# Design review: a minibinder for a Streptomyces Sel1 repeat protein

This site asks a binder to satisfy different chemistries at once. The target, a Sel1 repeat family protein from an unclassified Streptomyces, offers a strand whose backbone needs hydrogen-bond partners, beside helices that mix nonpolar patches with charged, mostly acidic side chains.

Target sequence, possibly one domain of the protein: MPGSEDRTAEILARAEAGDTEMLLMAESSGVADRARWLLRAAQGESETGSRRLAQFRPALEEAARGGDADSQNVLGGVLLALDENATEAAAWFRKAADSGSNEARRSLGYLCVQGDGVAQDLAKARELFLAAASEGDVIAAHNLGVFCLEEGEGPPDLPEAIHWLRFAADGGVDEAAAKLGDVLSDLDRDEEALFWYERAAELGHIAAMLATGCWYRDGIGTSENRVVAVKWFLRMLEHHNFDGVHEVFQIAPLMRDSEIREGGRLAGREPEAEKIIQMCNSGAGHPPPHGGSVTGATLISSSGYSKMSDSVD

Starting binder: MKKKKLEDSASVISKNGKSLGELTITLDAETKEVIDEKFTSQFKKLPKEEQDYHRNELIKILRSQ

This is the structural model for those sequences.
Amino acid sequence: MPGSEDRTAEILARAEAGDTEMLLMAESSGVADRARWLLRAAQGESETGSRRLAQFRPALEEAARGGDADSQNVLGGVLLALDENATEAAAWFRKAADSGSNEARRSLGYLCVQGDGVAQDLAKARELFLAAASEGDVIAAHNLGVFCLEEGEGPPDLPEAIHWLRFAADGGVDEAAAKLGDVLSDLDRDEEALFWYERAAELGHIAAMLATGCWYRDGIGTSENRVVAVKWFLRMLEHHNFDGVHEVFQIAPLMRDSEIREGGRLAGREPEAEKIIQMCNSGAGHPPPHGGSVTGATLISSSGYSKMSDSVD
Amino acid sequence: MKKKKLEDSASVISKNGKSLGELTITLDAETKEVIDEKFTSQFKKLPKEEQDYHRNELIKILRSQ
Repeated sequence: MPGSEDRTAEILARAEAGDTEMLLMAESSGVADRARWLLRAAQGESETGSRRLAQFRPALEEAARGGDADSQNVLGGVLLALDENATEAAAWFRKAADSGSNEARRSLGYLCVQGDGVAQDLAKARELFLAAASEGDVIAAHNLGVFCLEEGEGPPDLPEAIHWLRFAADGGVDEAAAKLGDVLSDLDRDEEALFWYERAAELGHIAAMLATGCWYRDGIGTSENRVVAVKWFLRMLEHHNFDGVHEVFQIAPLMRDSEIREGGRLAGREPEAEKIIQMCNSGAGHPPPHGGSVTGATLISSSGYSKMSDSVD
Repeated sequence: MKKKKLEDSASVISKNGKSLGELTITLDAETKEVIDEKFTSQFKKLPKEEQDYHRNELIKILRSQ
């Protein structure tokens, strides 16, 4: 009775925090997957997830000692996140990687880049990322692409970086598509860069939405198209980011109301487009400018957080 | 489990929509002090004053959480 009521009460108390799905997935999972879901819940500050992970940890450790590669990898993750023990985590990741776990290859590769828990070893890190990427791990392909740009022993290997970033982007890694756009932009291959920025934006990459909107606004890699620019600027609202709304206000005086409305329709943001039209036409104030950088560059956090107050809400 | 670290990444986009690089900041959740930072090679090409500006803005965002 108390245990059942306690579990139910705990699930209900955490429903608004979004950890109920993680806890329910853990109940229906095997050893490694259960521990993985519980770790995610604990990292999301679920007290129930933390308690259940602590109770389940001996079973996870037994499976890892028994040679289960997935359990070895998850135990490495637990050691990093909860115990801050990168040395022991690396040892478990090594065992799982030697058994062919691509997730463990990525984890160990990262520790080798940082020299955390093991001596820094960039050659080993590359080898691990390549092994996982060659087996189709799109996250490892992204890691390897970035490695080619940032960590190599000489000038960046751009052909190899492009290859692996494209592979990861085709696999749905939005960060890889955005990074590929950056590389191609630096090479003055603007049409190709825009293709990959727009792909990243379609995958939900917030900074790529801003960049793509600007490029359509200014005709970079494409013909100028303010309607498509408004679409991408307003789609940033999906992530509660209002920097795009500021961009729409800046170009709205150059647009017909019908063009702003069409951009809003393409974004699924018709009410917000109508508010912008009304504010521009009535002389009502639009949101005050926020303070910017010295150059006017915009910082877009990966969480989408914006410091502006709502102007269209 | 209480978080021991707060971490976020950000992209810097010019007025013209060009990527100026990325940065990642990690804070100690209790003290709010910076314990790690990583900057892409493109971000490091910015003038130091601009690097510091964006770094401090991301720190402010993290500390407001």

None of these binders has been made or tested, so all structures and binding effects are predictions. Each trial applies several swaps to the baseline, the best design so far. Residues numbered up to 65 are the binder's unless stated otherwise, and higher numbers are the target's.

At the start, the binder's first strand pairs with the target strand around Thr298 to Ile300. Its second helix lies against that strand and the preceding target loop.

## The paired strand and its surroundings

Trial 1 puts alanine in place of Ser11 and arginine in place of Gly17. Ser11 pairs with the backbone of Ile300, while the backbone of Gly17, in a loop, hydrogen-bonds to Trp215. The predicted effect on target engagement is a large reduction from the baseline. No reliable pose emerges. The loop may need glycine's flexibility, though neither swap is tested alone.

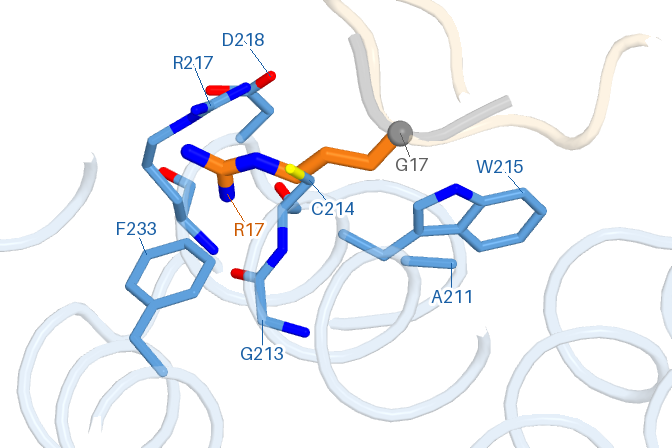
Arginine in place of Gly17, overlaid on the baseline pose near target Trp215 and Arg217, with the old residue gray, the new orange and the target blue. In every panel, a dashed line is a polar contact in that particular model; the text follows the consensus of the predictions, so the two can differ.

Trial 2 has threonine in place of Ala10, tyrosine in place of Ile61 and valine in place of Ser64. Ala10 rests against Leu299, which Ile61 grazes from the second helix; Ser64 has no lasting contact. With these swaps, the target is predicted to be engaged far worse than by the baseline. The binder cannot be placed with confidence, perhaps because larger side chains crowd Leu299.

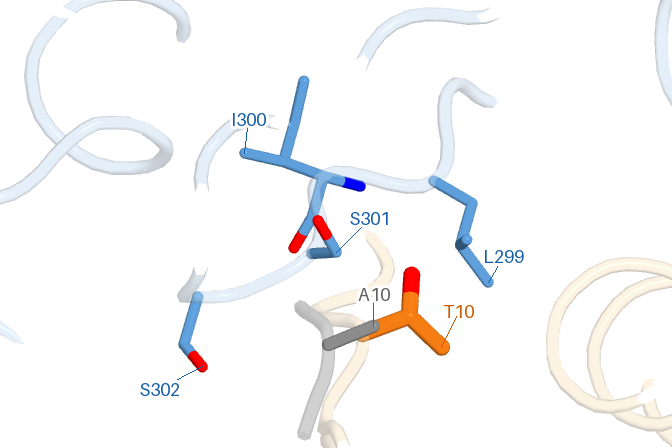
Threonine in place of Ala10, overlaid on the baseline pose beside target Leu299 to Ser302.

In trial 3 the binder takes serine in place of Val12 and valine in place of Ser14. Val12 brushes Ala297, Thr298 and Leu299, and Ser14 just reaches Ala297. Its modelled grip loosens sharply, and its position becomes uncertain. Such light contacts explain little, although losing a strand-favoring valine at position 12 could unsettle the pairing.

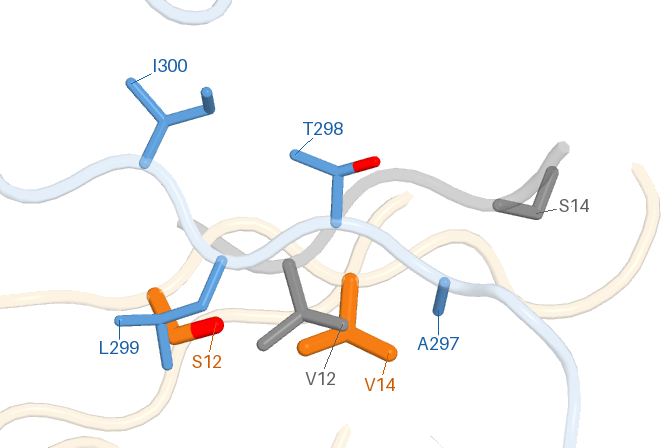
Serine in place of Val12 and valine in place of Ser14, overlaid on the baseline pose along target Ala297 to Ile300.

Trial 4 puts isoleucine in place of Val12, alanine in place of Lys15 and methionine in place of His54. Val12 skims the target strand, the Lys15 backbone hydrogen-bonds to Arg217, and His54 lies against Ala297 and Leu299. With these present, the hold is expected to loosen greatly. No dependable pose results; the loss of a flat ring at position 54 is one possible cause.

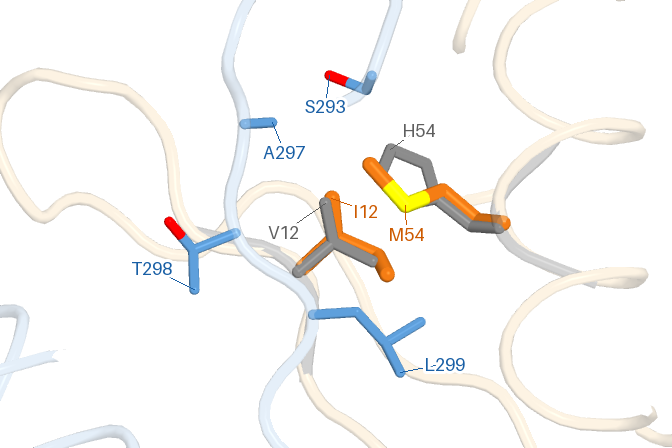
Methionine in place of His54 and isoleucine in place of Val12, overlaid on the baseline pose near target Ala297 and Leu299.

Trial 5 has valine in place of Ile13 and threonine in place of Ser41. Ile13 pairs with the Thr298 backbone and nestles against Ala207 and Leu210, while Ser41 hydrogen-bonds to Glu150 through backbone and side chain. Predicted binding falls steeply, leaving no trustworthy contacts. Valine may be too short for the nonpolar patch, or threonine's methyl group may disturb the bonds to Glu150.

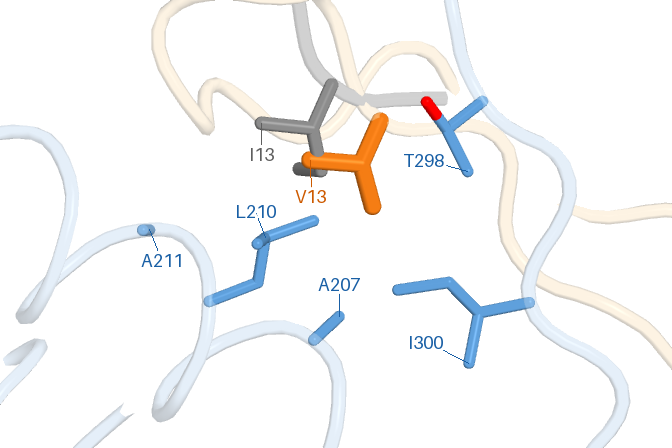
Valine in place of Ile13, with target Ala207, Leu210 and Thr298.

Trial 6 puts tyrosine in place of Asp8, alanine in place of Ser11 and lysine in place of Leu58. Asp8 hydrogen-bonds to Ser302, Ser11 pairs with Ile300, and Leu58 leans on Leu299. Computed engagement is greatly reduced relative to the baseline, with no settled pose. A charge beside Leu299 is plausibly costly, although alanine at position 11 also appears in trial 1.

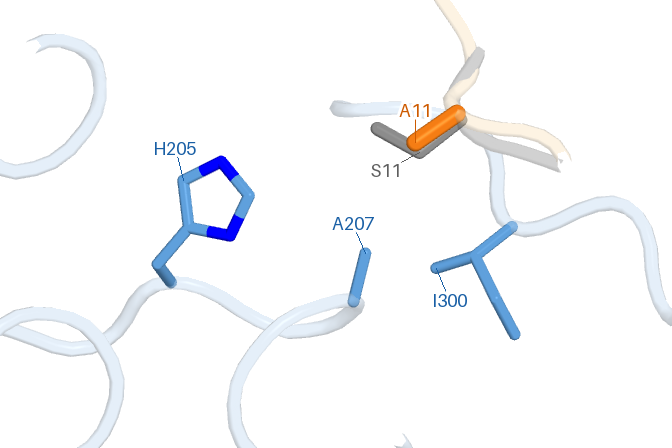
Alanine in place of Ser11, overlaid on the baseline pose near target His205, Ala207 and Ile300.

Trial 7 combines threonine in place of Ala10 with leucine in place of Ile13, changing the residues that meet Leu299 and the Ala207 and Leu210 patch, respectively. The target is predicted to be engaged much worse than by the baseline. The complex is unresolved. Leucine branches differently from isoleucine and may fit poorly, but threonine, shared with trial 2, is equally suspect.

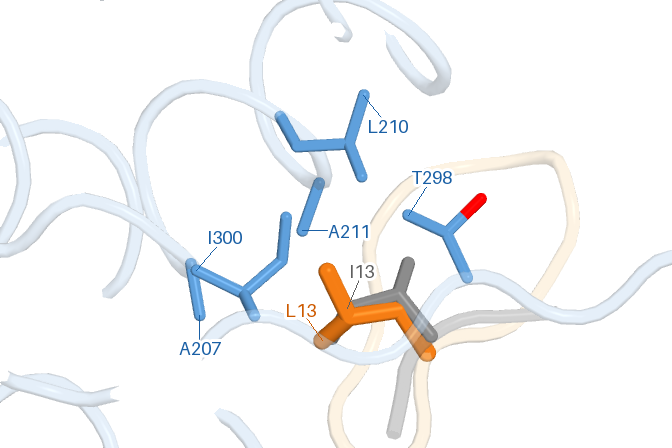
Leucine in place of Ile13, overlaid on the baseline pose near target Ala207 and Leu210.

## The second helix and the surface around Leu299

Trial 8 alters the binder with lysine in place of Glu57, methionine in place of Leu58 and valine in place of Ile61. Glu57 has no steady partner, Leu58 sits against Leu299, and Ile61 only grazes it. The predicted grip is greatly loosened, and no clear pose remains. The swaps may disturb how the helix packs against Leu299 or the binder's own core.

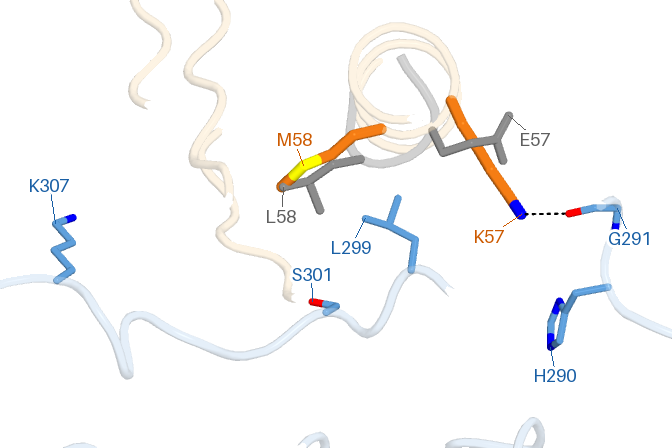
Lysine in place of Glu57 and methionine in place of Leu58, with target His290, Leu299 and Lys307.

Trial 9 puts leucine in place of Ile13, tyrosine in place of His54 and phenylalanine in place of Leu58. Between them, the old side chains cover Ala207, Leu210, Ala297 and Leu299. Provided all three swaps are present, the hold is expected to weaken severely. The pose is again uncertain. Two larger rings may crowd Leu299, or leucine at position 13, shared with trial 7, may be responsible.

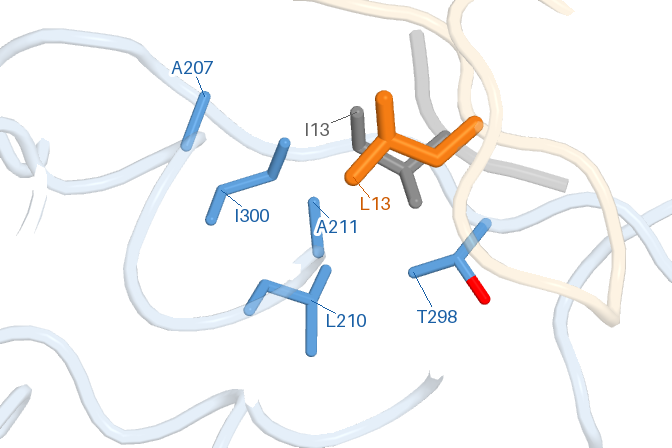
Leucine in place of Ile13, with target Ala207, Leu210 and Ala211.

Trial 10 has aspartate in place of Glu50, which rests on Thr295, and glutamine in place of His54, which covers Ala297 and Leu299. With this pair, modelled binding falls far below the baseline. The new contacts cannot be read reliably, but shorter reach at position 50 and a missing ring at 54 could each cost packing.

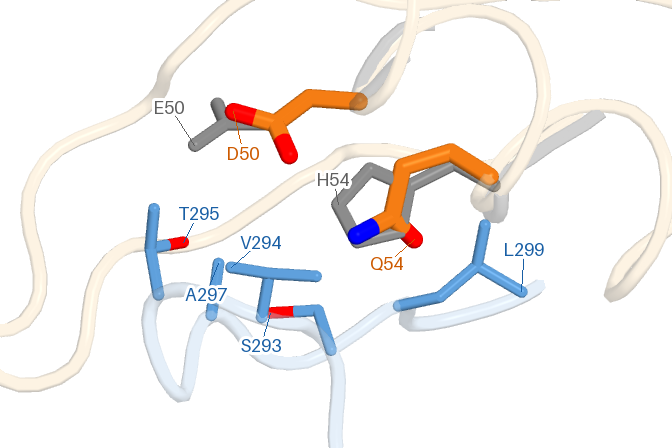
Aspartate in place of Glu50 and glutamine in place of His54, overlaid on the baseline pose near target Thr295, Ala297 and Leu299.

Trial 11 puts aspartate in place of Ala10 and phenylalanine in place of Tyr53. Ala10 touches Leu299, while Tyr53 lies along Gly292 and Ser293 and hydrogen-bonds to the Gly292 backbone. The predicted effect is a large loss of engagement, without a convincing pose. Likely contributors are a charge against nonpolar Leu299 and removal of the tyrosine hydroxyl.

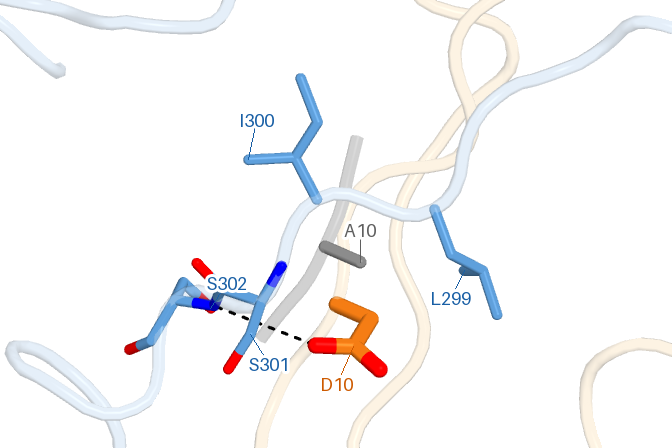
Aspartate in place of Ala10, with target Leu299 to Ser302.

Trial 12 has asparagine in place of Glu50, the partner of Thr295, and proline in place of Ile61, at the fringe of Leu299. In the prediction, the target is engaged far worse than by the baseline, which is still the starting design. The binder finds no definite position. Proline lacks a backbone hydrogen-bond donor and may break the helix, and asparagine again shortens position 50.

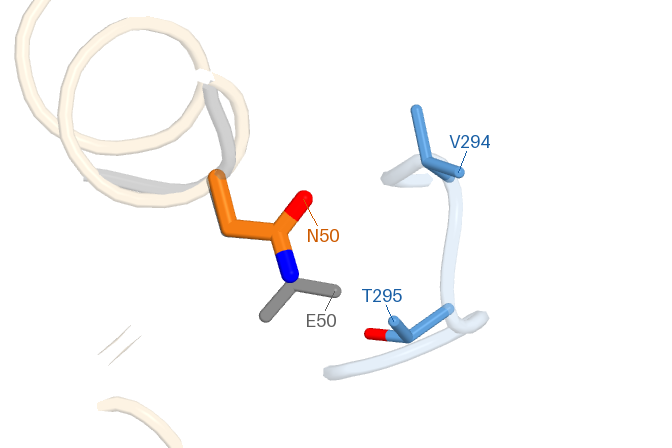
Asparagine in place of Glu50, overlaid on the baseline pose beside target Val294 and Thr295.

## The central strand and the outlying contacts

Trial 13 gives the binder tyrosine in place of Lys2, arginine in place of Ser11 and aspartate in place of Ser14. Lys2 brushes target Glu45, Ser11 pairs with the Ile300 backbone, and Ser14 grazes Ala297. The predicted grip tightens, and all three swaps enter the baseline.

Arg11 keeps the backbone pairing, lies along Ala178, His205 and Ala207, and forms salt bridges with Glu175 and Asp182, despite the like charge of nearby Lys179. Tyr2 settles against Leu82, while Asp14 only skims Gly296 and Ala297. Elsewhere, Lys3 gains a salt bridge to target Glu45 and Asp8 a hydrogen bond to Ser303, while Ile13 loses contact with Ala207 and Ser19 its bond to Asp182. Arginine is a plausible main contributor, since its long chain carries positive charge from the strand to an acidic helix, but no variant isolates it.

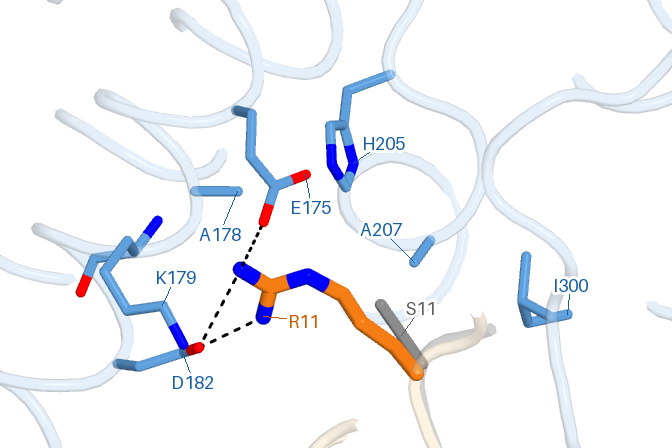
Arginine in place of Ser11, with target Glu175, Lys179, Asp182 and Ile300.

Trial 14 puts tyrosine in place of Lys38, which hydrogen-bonds to Gln114 from the third strand, and phenylalanine in place of His54, which covers Ala297 and Leu299. Provided both are present, the hold is expected to tighten, and both are carried forward.

Phe54 keeps the histidine's partners and adds Ser293, whereas Tyr38 gives up Gln114 and only brushes Glu150 and Glu151. Lys3 loses its salt bridge to target Glu45, and Tyr53 loses a hydrogen bond to the Gly291 backbone. A nonpolar ring probably suits the alanine and leucine surface better than histidine does, though the two swaps cannot be separated. The similar ring of tyrosine in trial 9 comes with a hydroxyl and different companion swaps, either of which could explain the contrast.

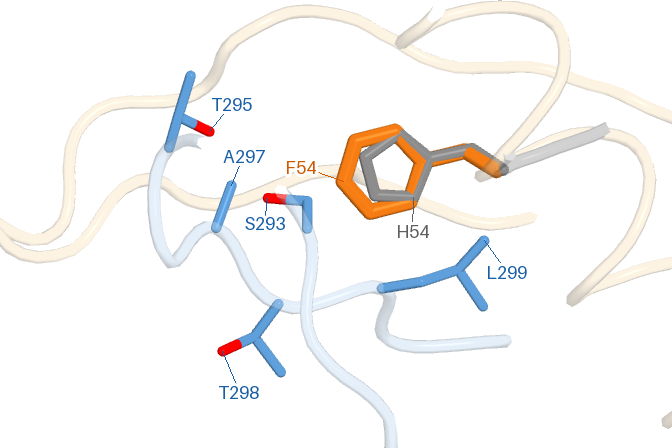
Phenylalanine in place of His54, with target Ser293, Ala297 and Leu299.

## The whole interface

The best design comes from trial 14 and carries Tyr2, Arg11, Asp14, Tyr38 and Phe54. It is predicted to bind far better than the starting design, with a confidently modelled interface.

Its sequence: MYKKKLEDSARVIDKNGKSLGELTITLDAETKEVIDEYFTSQFKKLPKEEQDYFRNELIKILRSQ

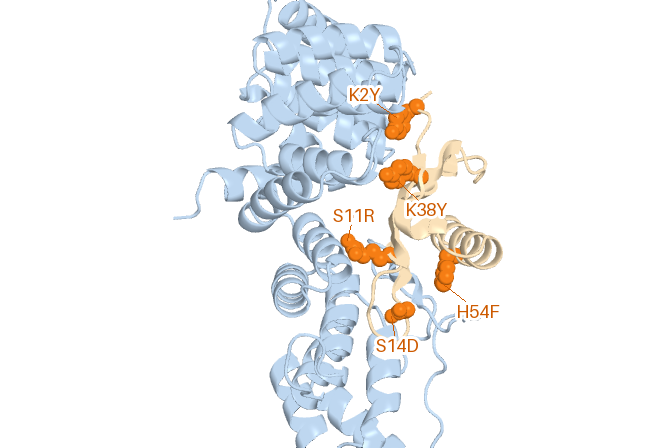
The final complex, with the target pale blue, the binder pale orange and side chains that differ from the start as orange spheres.

The predictions favor a binder strand whose positions 9, 11 and 13 pair with the backbone of Ser302, Ile300 and Thr298. Along it, they favor a small alanine at 10 against Leu299, a long, positive arginine at 11 reaching Glu175 and Asp182, and isoleucine at 13 on Ala207 and Leu210. On the second helix, the preferred set is Glu50 against Thr295, Tyr53 bonded to Gly292, and a nonpolar ring at 54. Around the rim, Tyr2 covers Leu82, Gly17 bonds to Trp215, Lys18 forms a salt bridge with Asp186, and Ser41 bonds to Glu150.

The predictions disfavor designs with larger or charged residues at 10, reshaped side chains at 13, shorter ones at 50, or replacements for Gly17, Leu58 or Ile61. Because every trial combines swaps, these are cautions rather than proven single effects, but even conservative changes around Leu299 and Leu210 deserve care.